# Editing a nanobody against a four helix bundle protein

The target is a four helix bundle protein from Acidobacteriota.

Target sequence: MTRTRHYRDLIAWQKSMELARAIYGASEEFPKSETFGLRMQLRRSAVSVASHIADGHGRLTDVENRKCLSAARGALNELQTQTELATSLSFIAPALAEQLLDLSVEVAKLMNGLLGVLEKETR

Starting nanobody, numbered sequentially: QLQLVESGGGLVQAGGSMRLSCAASGSISNPLMGWHRQAPGKQRELVAAILAVVTFYDDSVKGRFTISRDNTKNTVYLQMNSLKVEDTAVYYCARLPPSMKTPIYWGQGTQVTVSS

The predicted pose of the binder on its target:
Amino acid sequence: MTRTRHYRDLIAWQKSMELARAIYGASEEFPKSETFGLRMQLRRSAVSVASHIADGHGRLTDVENRKCLSAARGALNELQTQTELATSLSFIAPALAEQLLDLSVEVAKLMNGLLGVLEKETR
Amino acid sequence: QLQLVESGGGLVQAGGSMRLSCAASGSISNPLMGWHRQAPGKQRELVAAILAVVTFYDDSVKGRFTISRDNTKNTVYLQMNSLKVEDTAVYYCARLPPSMKTPIYWGQGTQVTVSS
């Protein structure tokens, strides 16, 4: 598998950016009391997923890249939890939450694919 | 001060196609936008919605209607294919909260009439 030269070429990064844009839209109309609460936390998690993928791609070793991808997966788990919480609080409709979570699962699968490639290359 | 202006409605024969446009005059950065319709004697119902790449469709229009957006033109589209007489309605563009309950803004509506 040919390694990409820039993080913009990573499908995982592209999809994580799509997820982040969707999360920003989905959190825009949260109650004002959540401006520094769940809205902020959810947006931070979404930004962190994409940021950690890009950071890992820029690392000098596959070991360090994998550490960054592990952090990205952690941020994705936070995002999923916060989305489910927002849904339970009726900030997000169940139908919209289903679509957001489906997109997040796609990002997880793409990151797992990257992790698999890195493990093979280090053998 | 978001204003929504629909266009593209009119008369079309069953089986035909039509594309509706909803131009926004204000910022719509990452809003959940929707198309609703109101048939004669019916309540207004959500037909399709879009947020970034995420879309939602009512079951009655899946596979026939496609919602899309062009952020550079600040415009949301509804491509309606394989139109049926029961698709006859006034179609409204709307900005929705993420709860998908009462829209924040409505457009004026555009009439779509499908003749048999």

Every structure and every effect on binding here is a computational prediction, not a measurement.

## Asparagine 30 to leucine

Should we worry about editing asparagine 30 to leucine in the starting binder, our first reference?

Result: No, it is predicted to enhance binding.

In the binder's CDR1 loop, Asn30 only grazes target Arg21 and Gly25, whereas Leu30 rests against target Tyr24. A nonpolar side chain probably suits this helix surface better. Binder Leu51 loses its contact with target Ala22, but the candidate still becomes the reference.

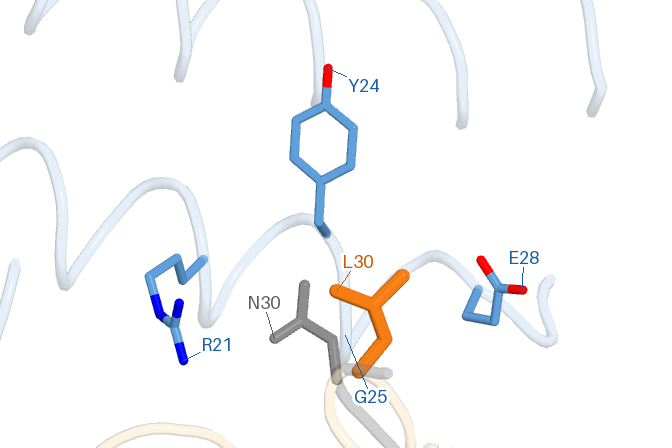
Asparagine 30 to leucine, with the old side chain gray, the new one orange, and target Arg21, Tyr24, Gly25 and Glu28 blue. Here and below, any dashes link polar atoms that lie close in one sampled model; the discussion ignores those that don't recur across predictions.

## Proline 98 to tyrosine

What is the verdict on proline 98 to tyrosine?

Result: Strongly detrimental to predicted binding.

Pro98, in the binder's CDR3 loop, nestles against target Ala26, Glu29 and Phe30, and its backbone hydrogen-bonds to that of target Ala93. With tyrosine, the binder cannot be placed reliably. The large ring may not fit, or the loop may need proline's rigidity. Pro98 stays.

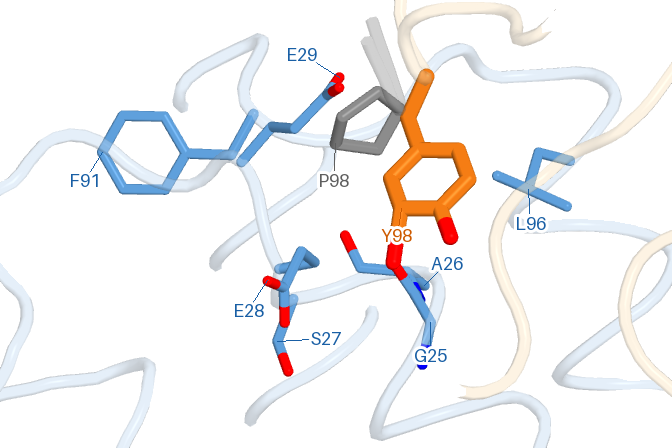
Proline 98 to tyrosine, with target residues including Ala26, Glu29 and Phe91.

## Phenylalanine 56 to isoleucine

How does phenylalanine 56 to isoleucine rate?

Result: Beneficial, according to the prediction.

In the binder's CDR2 loop, Phe56 lies against target Ala95, Leu96 and Gln99. Ile56 keeps only the two nonpolar partners, and binder Ile104 loses its packing against target Glu29. The compact, branched side chain may fit this patch more comfortably despite touching less. Ile56 is carried forward.

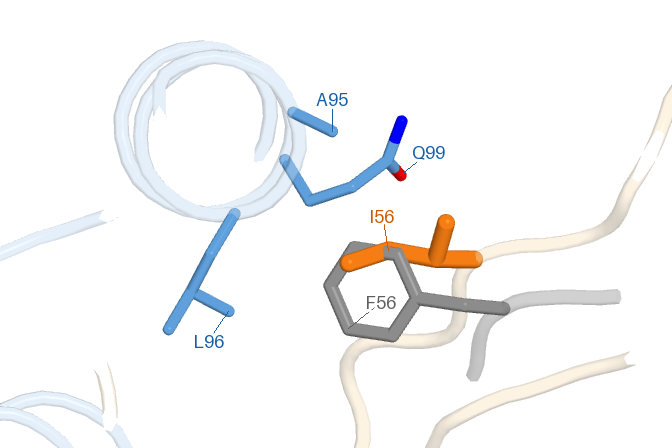
Phenylalanine 56 to isoleucine, with target Ala95, Leu96 and Gln99.

## Isoleucine 104 to arginine

Is isoleucine 104 to arginine a favourable change?

Result: It is predicted to be neither favourable nor harmful.

Binder Ile104, in CDR3, only brushes target Glu29. Arginine could in principle pair with that glutamate, but it makes no lasting target contact. Binder Leu30 settles against target Tyr24 in this model, without evident benefit. The reference keeps Ile104.

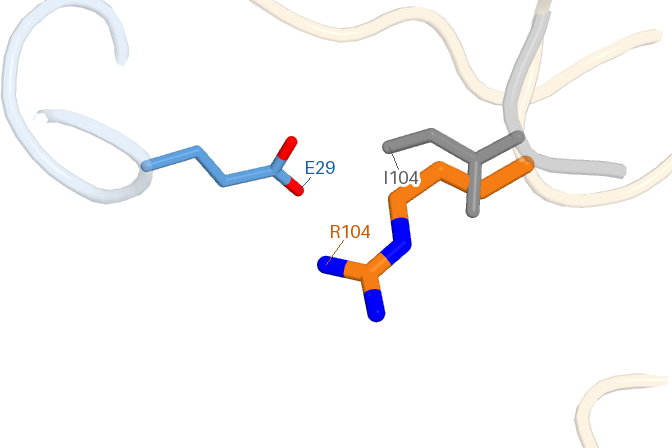
Isoleucine 104 to arginine, with target Glu29.

## Proline 31 to aspartate

Would editing proline 31 to aspartate improve on the reference?

Result: Yes, an improvement in modelled binding.

Neither residue at this CDR1 position holds a contact with the target, so contacts do not explain the gain. Replacing proline frees the backbone, which might let the loop settle differently. Asp31 joins the reference.

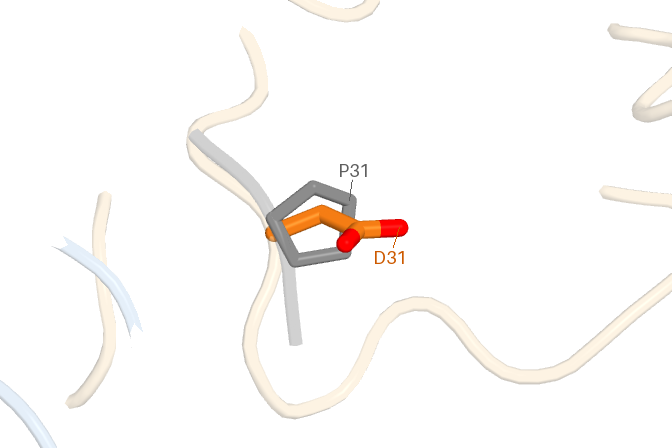
Proline 31 to aspartate, with no target residue near enough to draw.

## Serine 29 to tyrosine

Should we worry about serine 29 to tyrosine?

Result: No, predicted binding stays about the same.

Binder Ser29, in CDR1, hardly reaches target Arg21. Tyr29 both lies against it and hydrogen-bonds to it, while binder Leu51 loses contact with target Ala22, a contact that comes and goes between models. A new hydrogen bond need not bring a net gain. Ser29 stays.

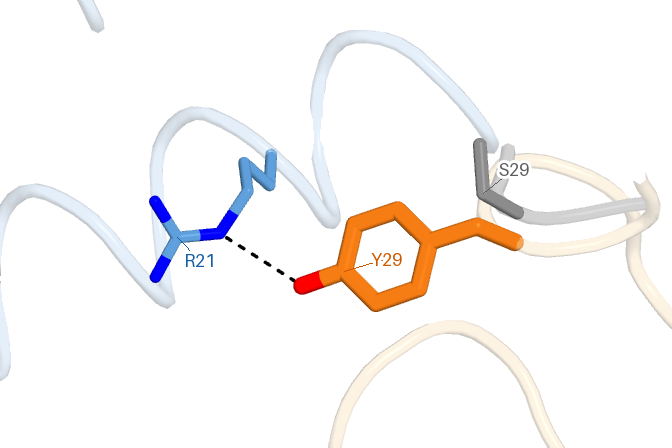
Serine 29 to tyrosine, with target Arg21.

## Arginine 95 to alanine

What is the verdict on arginine 95 to alanine?

Result: Detrimental, with a large predicted loss.

Binder Arg95, in CDR3, forms a salt bridge with target Glu29. Alanine has neither the charge nor the reach to replace it, and no dependable bound arrangement emerges. This suggests that the charge pair anchors the interface. The reference keeps Arg95.

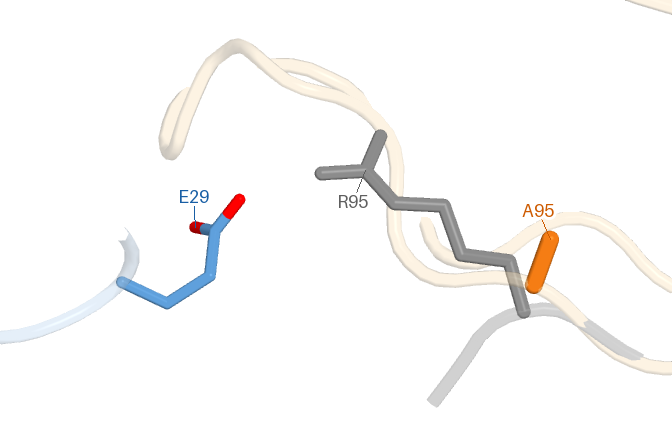
Arginine 95 to alanine, overlaid on the reference pose beside target Glu29.

## Valine 54 to arginine and serine 99 to isoleucine

Is valine 54 to arginine, together with serine 99 to isoleucine, favourable?

Result: No, the pair is predicted to be very unfavourable.

Binder Val54, in CDR2, sits against target Gln99 and Leu103. Binder Ser99, in CDR3, shares a backbone hydrogen bond with target Phe91. The candidate has no trustworthy placement. Arginine may crowd a partly nonpolar patch, or branched isoleucine may distort the loop, but the two effects cannot be separated. Neither edit is kept.

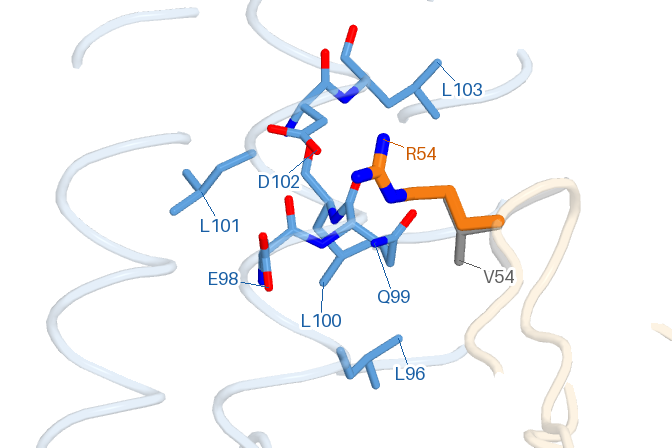
Valine 54 to arginine, overlaid on the reference pose near target Gln99, Leu103 and their neighbours.

## Leucine 30 to aspartate

How does leucine 30 to aspartate rate?

Result: It is expected to be very harmful.

In the current reference, binder Leu30 only skims target Arg21 and Gly25, yet with aspartate the modelled complex becomes unreliable. Such light contacts hardly explain so large a loss. One possibility is that a carboxylate here must shed water without pairing well with the nearby arginine. Leu30 stays.

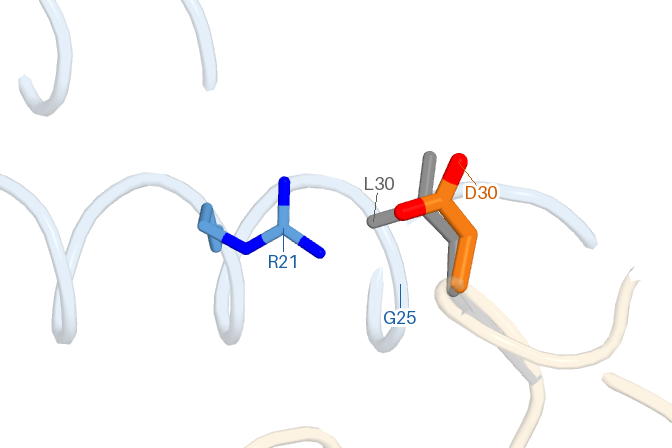
Leucine 30 to aspartate, overlaid on the reference pose beside target Arg21 and Gly25.

## Proline 98 to leucine

Would editing proline 98 to leucine improve on the reference?

Result: No, a major setback is predicted.

Binder Pro98 fits against target Ala26 and Glu29 and keeps its backbone bond to target Ala93. Leucine, like tyrosine, leaves the binder's position uncertain. Nonpolar character alone seems insufficient, which points to proline's compact shape or constrained backbone. The reference is unchanged.

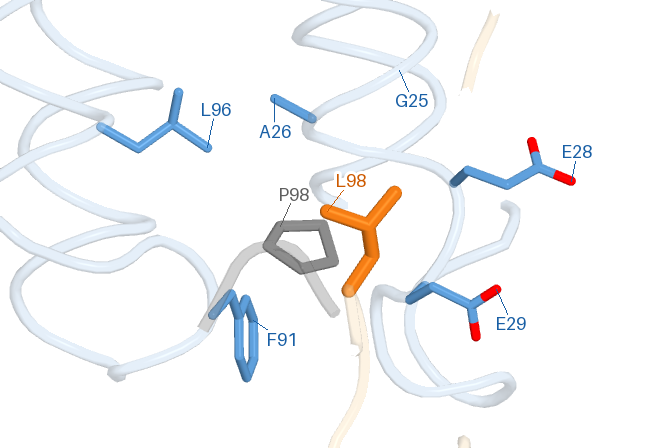
Proline 98 to leucine, overlaid on the reference pose with target residues including Ala26, Glu29 and Phe91.

## Leucine 51 to methionine and serine 99 to phenylalanine

Should we worry about combining leucine 51 to methionine with serine 99 to phenylalanine?

Result: Yes, binding is predicted to worsen sharply.

Binder Leu51, in CDR2, spans target Ala22, Gly25 and Ala26 on one helix and Leu96 on another, while binder Ser99 bonds to the backbone of target Phe91. The candidate yields no convincing complex. Flexible methionine may fill the space less well, or phenylalanine may be too bulky, and either could account for the loss. Both are dropped.

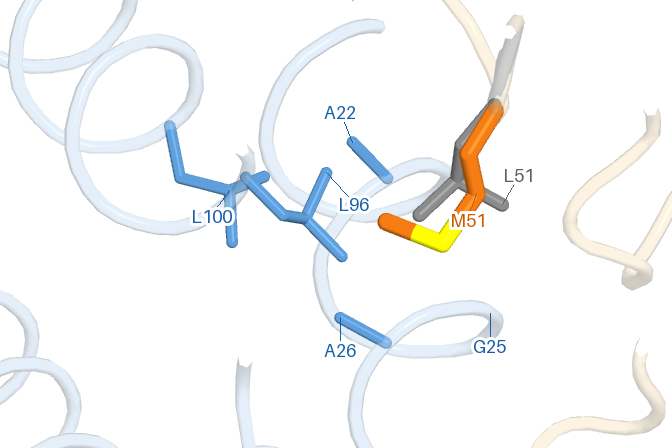
Leucine 51 to methionine, overlaid on the reference pose with target Ala22, Gly25, Ala26, Leu96 and Leu100.

## Isoleucine 104 to leucine

What is the verdict on isoleucine 104 to leucine?

Result: Neutral for predicted binding.

In this reference, binder Ile104 leans on target Glu29, which Leu104 only grazes. Loosening the contact makes little difference, so it probably contributes little. Ile104 stays.

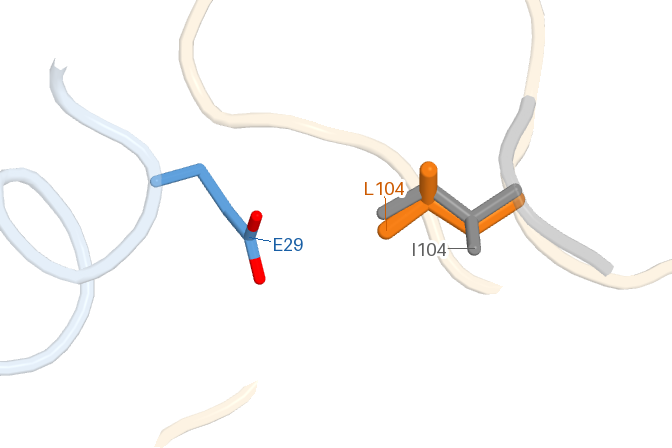
Isoleucine 104 to leucine, with target Glu29.

## Leucine 51 to threonine and serine 99 to tyrosine

How does leucine 51 to threonine, with serine 99 to tyrosine, rate?

Result: Very harmful, by the prediction.

The edits again involve binder Leu51, lodged between target helices, and binder Ser99, bonded to target Phe91. No reliable placement remains to show new contacts. Shorter, more polar threonine could leave a gap, while tyrosine could crowd CDR3. Neither edit is tested alone, and neither is kept.

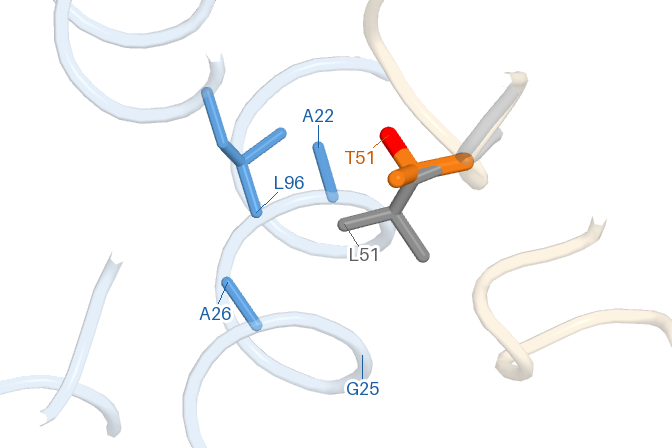
Leucine 51 to threonine, overlaid on the reference pose with target Ala22, Gly25, Ala26 and Leu96.

## Isoleucine 56 to methionine and arginine 95 to asparagine

Is isoleucine 56 to methionine, together with arginine 95 to asparagine, favourable?

Result: No, computed binding is far worse.

Binder Ile56 covers target Ala95 and Leu96, and binder Arg95 pairs with target Glu29. The edited binder finds no clear position on the target. Uncharged asparagine cannot form the salt bridge, which fits the earlier alanine result, although methionine may also contribute. The reference stands.

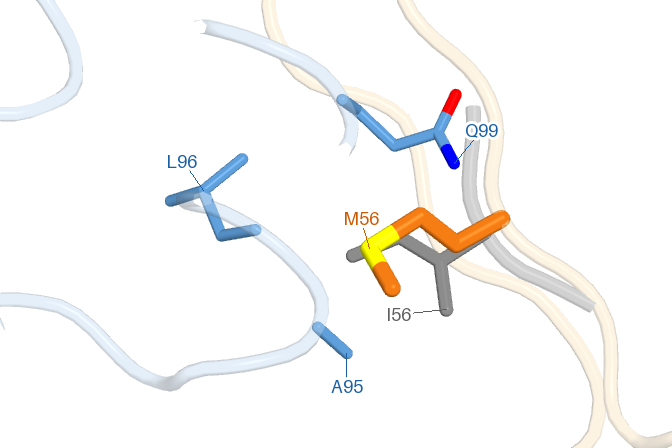
Isoleucine 56 to methionine, overlaid on the reference pose with target Ala95, Leu96 and Gln99.

## Threonine 55 to histidine

Would editing threonine 55 to histidine improve on the reference?

Result: No, it is a predicted setback.

Both residues at this CDR2 position make only glancing contact with target Gln99, so contacts leave the loss unexplained. Threonine favours an extended backbone and may help position binder Val54 and Ile56. Thr55 stays.

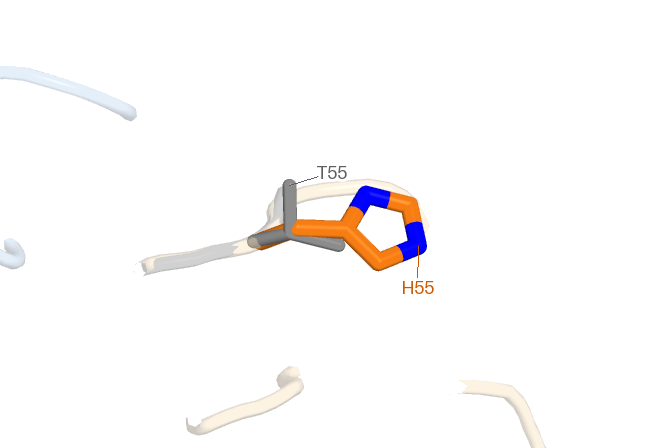
Threonine 55 to histidine, with no target residue near enough to draw.

## Aspartate 31 to lysine and isoleucine 104 to threonine

Should we worry about combining aspartate 31 to lysine with isoleucine 104 to threonine?

Result: No, the pair is expected to enhance binding.

Binder Asp31 has no stable target partner, whereas Lys31 just reaches target Glu28, perhaps adding a weak charge attraction. Binder Thr104 gives up isoleucine's contact with target Glu29, and binder Leu51 slips off target Ala22. Neither edit can be credited alone, and both enter the reference.

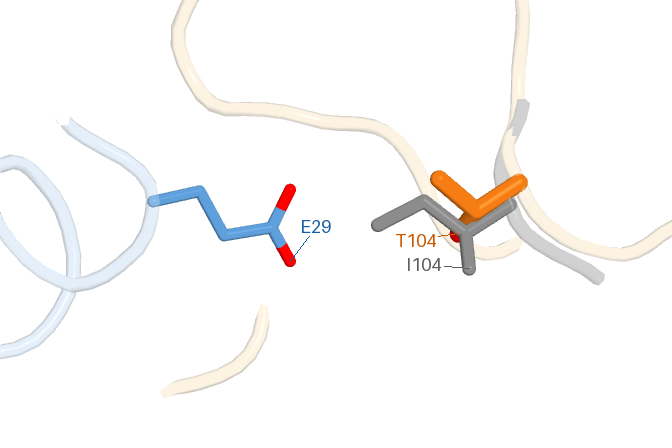
Isoleucine 104 to threonine, with target Glu29.

## Threonine 104 to proline

What is the verdict on threonine 104 to proline?

Result: Neutral, as modelled.

Neither Thr104 nor Pro104 of the binder engages the target consistently, in keeping with this position's tolerance of arginine and leucine. Thr104 stays.

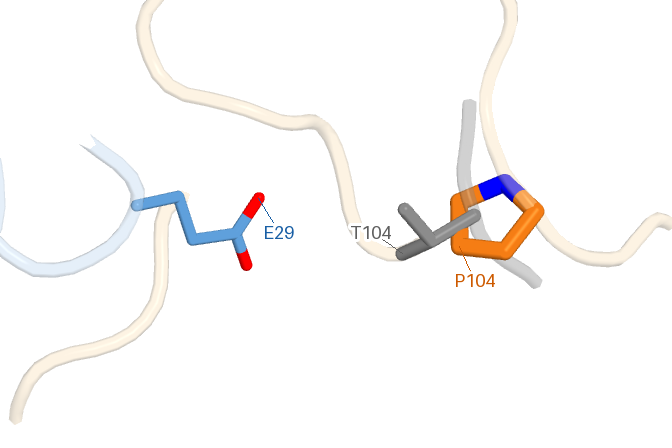
Threonine 104 to proline, with target Glu29.

## The edits carried forward

The best design is the candidate that introduces Lys31 and Thr104, and it also carries Leu30 and Ile56. Its predicted binding is far better than the start's, and its interface is modelled with confidence.

Final sequence: QLQLVESGGGLVQAGGSMRLSCAASGSISLKLMGWHRQAPGKQRELVAAILAVVTIYDDSVKGRFTISRDNTKNTVYLQMNSLKVEDTAVYYCARLPPSMKTPTYWGQGTQVTVSS

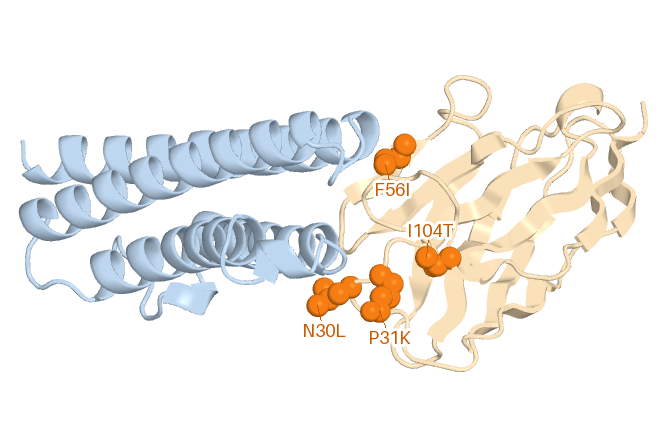
The whole final complex, with the target pale blue, the binder pale orange and side chains that differ from the start as orange spheres.

## What this target wants from a binder

The predictions favour aliphatic side chains against the target's helices. Binder Leu51 meets target Gly25, Ala26 and Leu96, binder Val54 meets target Gln99 and Leu103, and binder Ile56, preferred to phenylalanine, meets target Ala95 and Leu96. Binder Ala52 and Val53 extend this surface to target Ala22 and Glu18. At binder position 30, which ends up against target Arg21, leucine outranks asparagine and aspartate.

In CDR3, they favour a positive Arg95 opposite target Glu29 and a compact Pro98. Binder Pro98 and Ser99 make backbone bonds to target Ala93 and Phe91 respectively, and binder Met100 rests on that same alanine. Binder positions 29 and 104 tolerate the substitutions tried, and position 31 accepts either charge.

The predictions argue against removing the binder's Arg95, enlarging Pro98, or placing aspartate at 30 or histidine at 55. Bulky residues at 99 and replacements at 51 or 54 also warrant caution, though that evidence comes only from paired edits.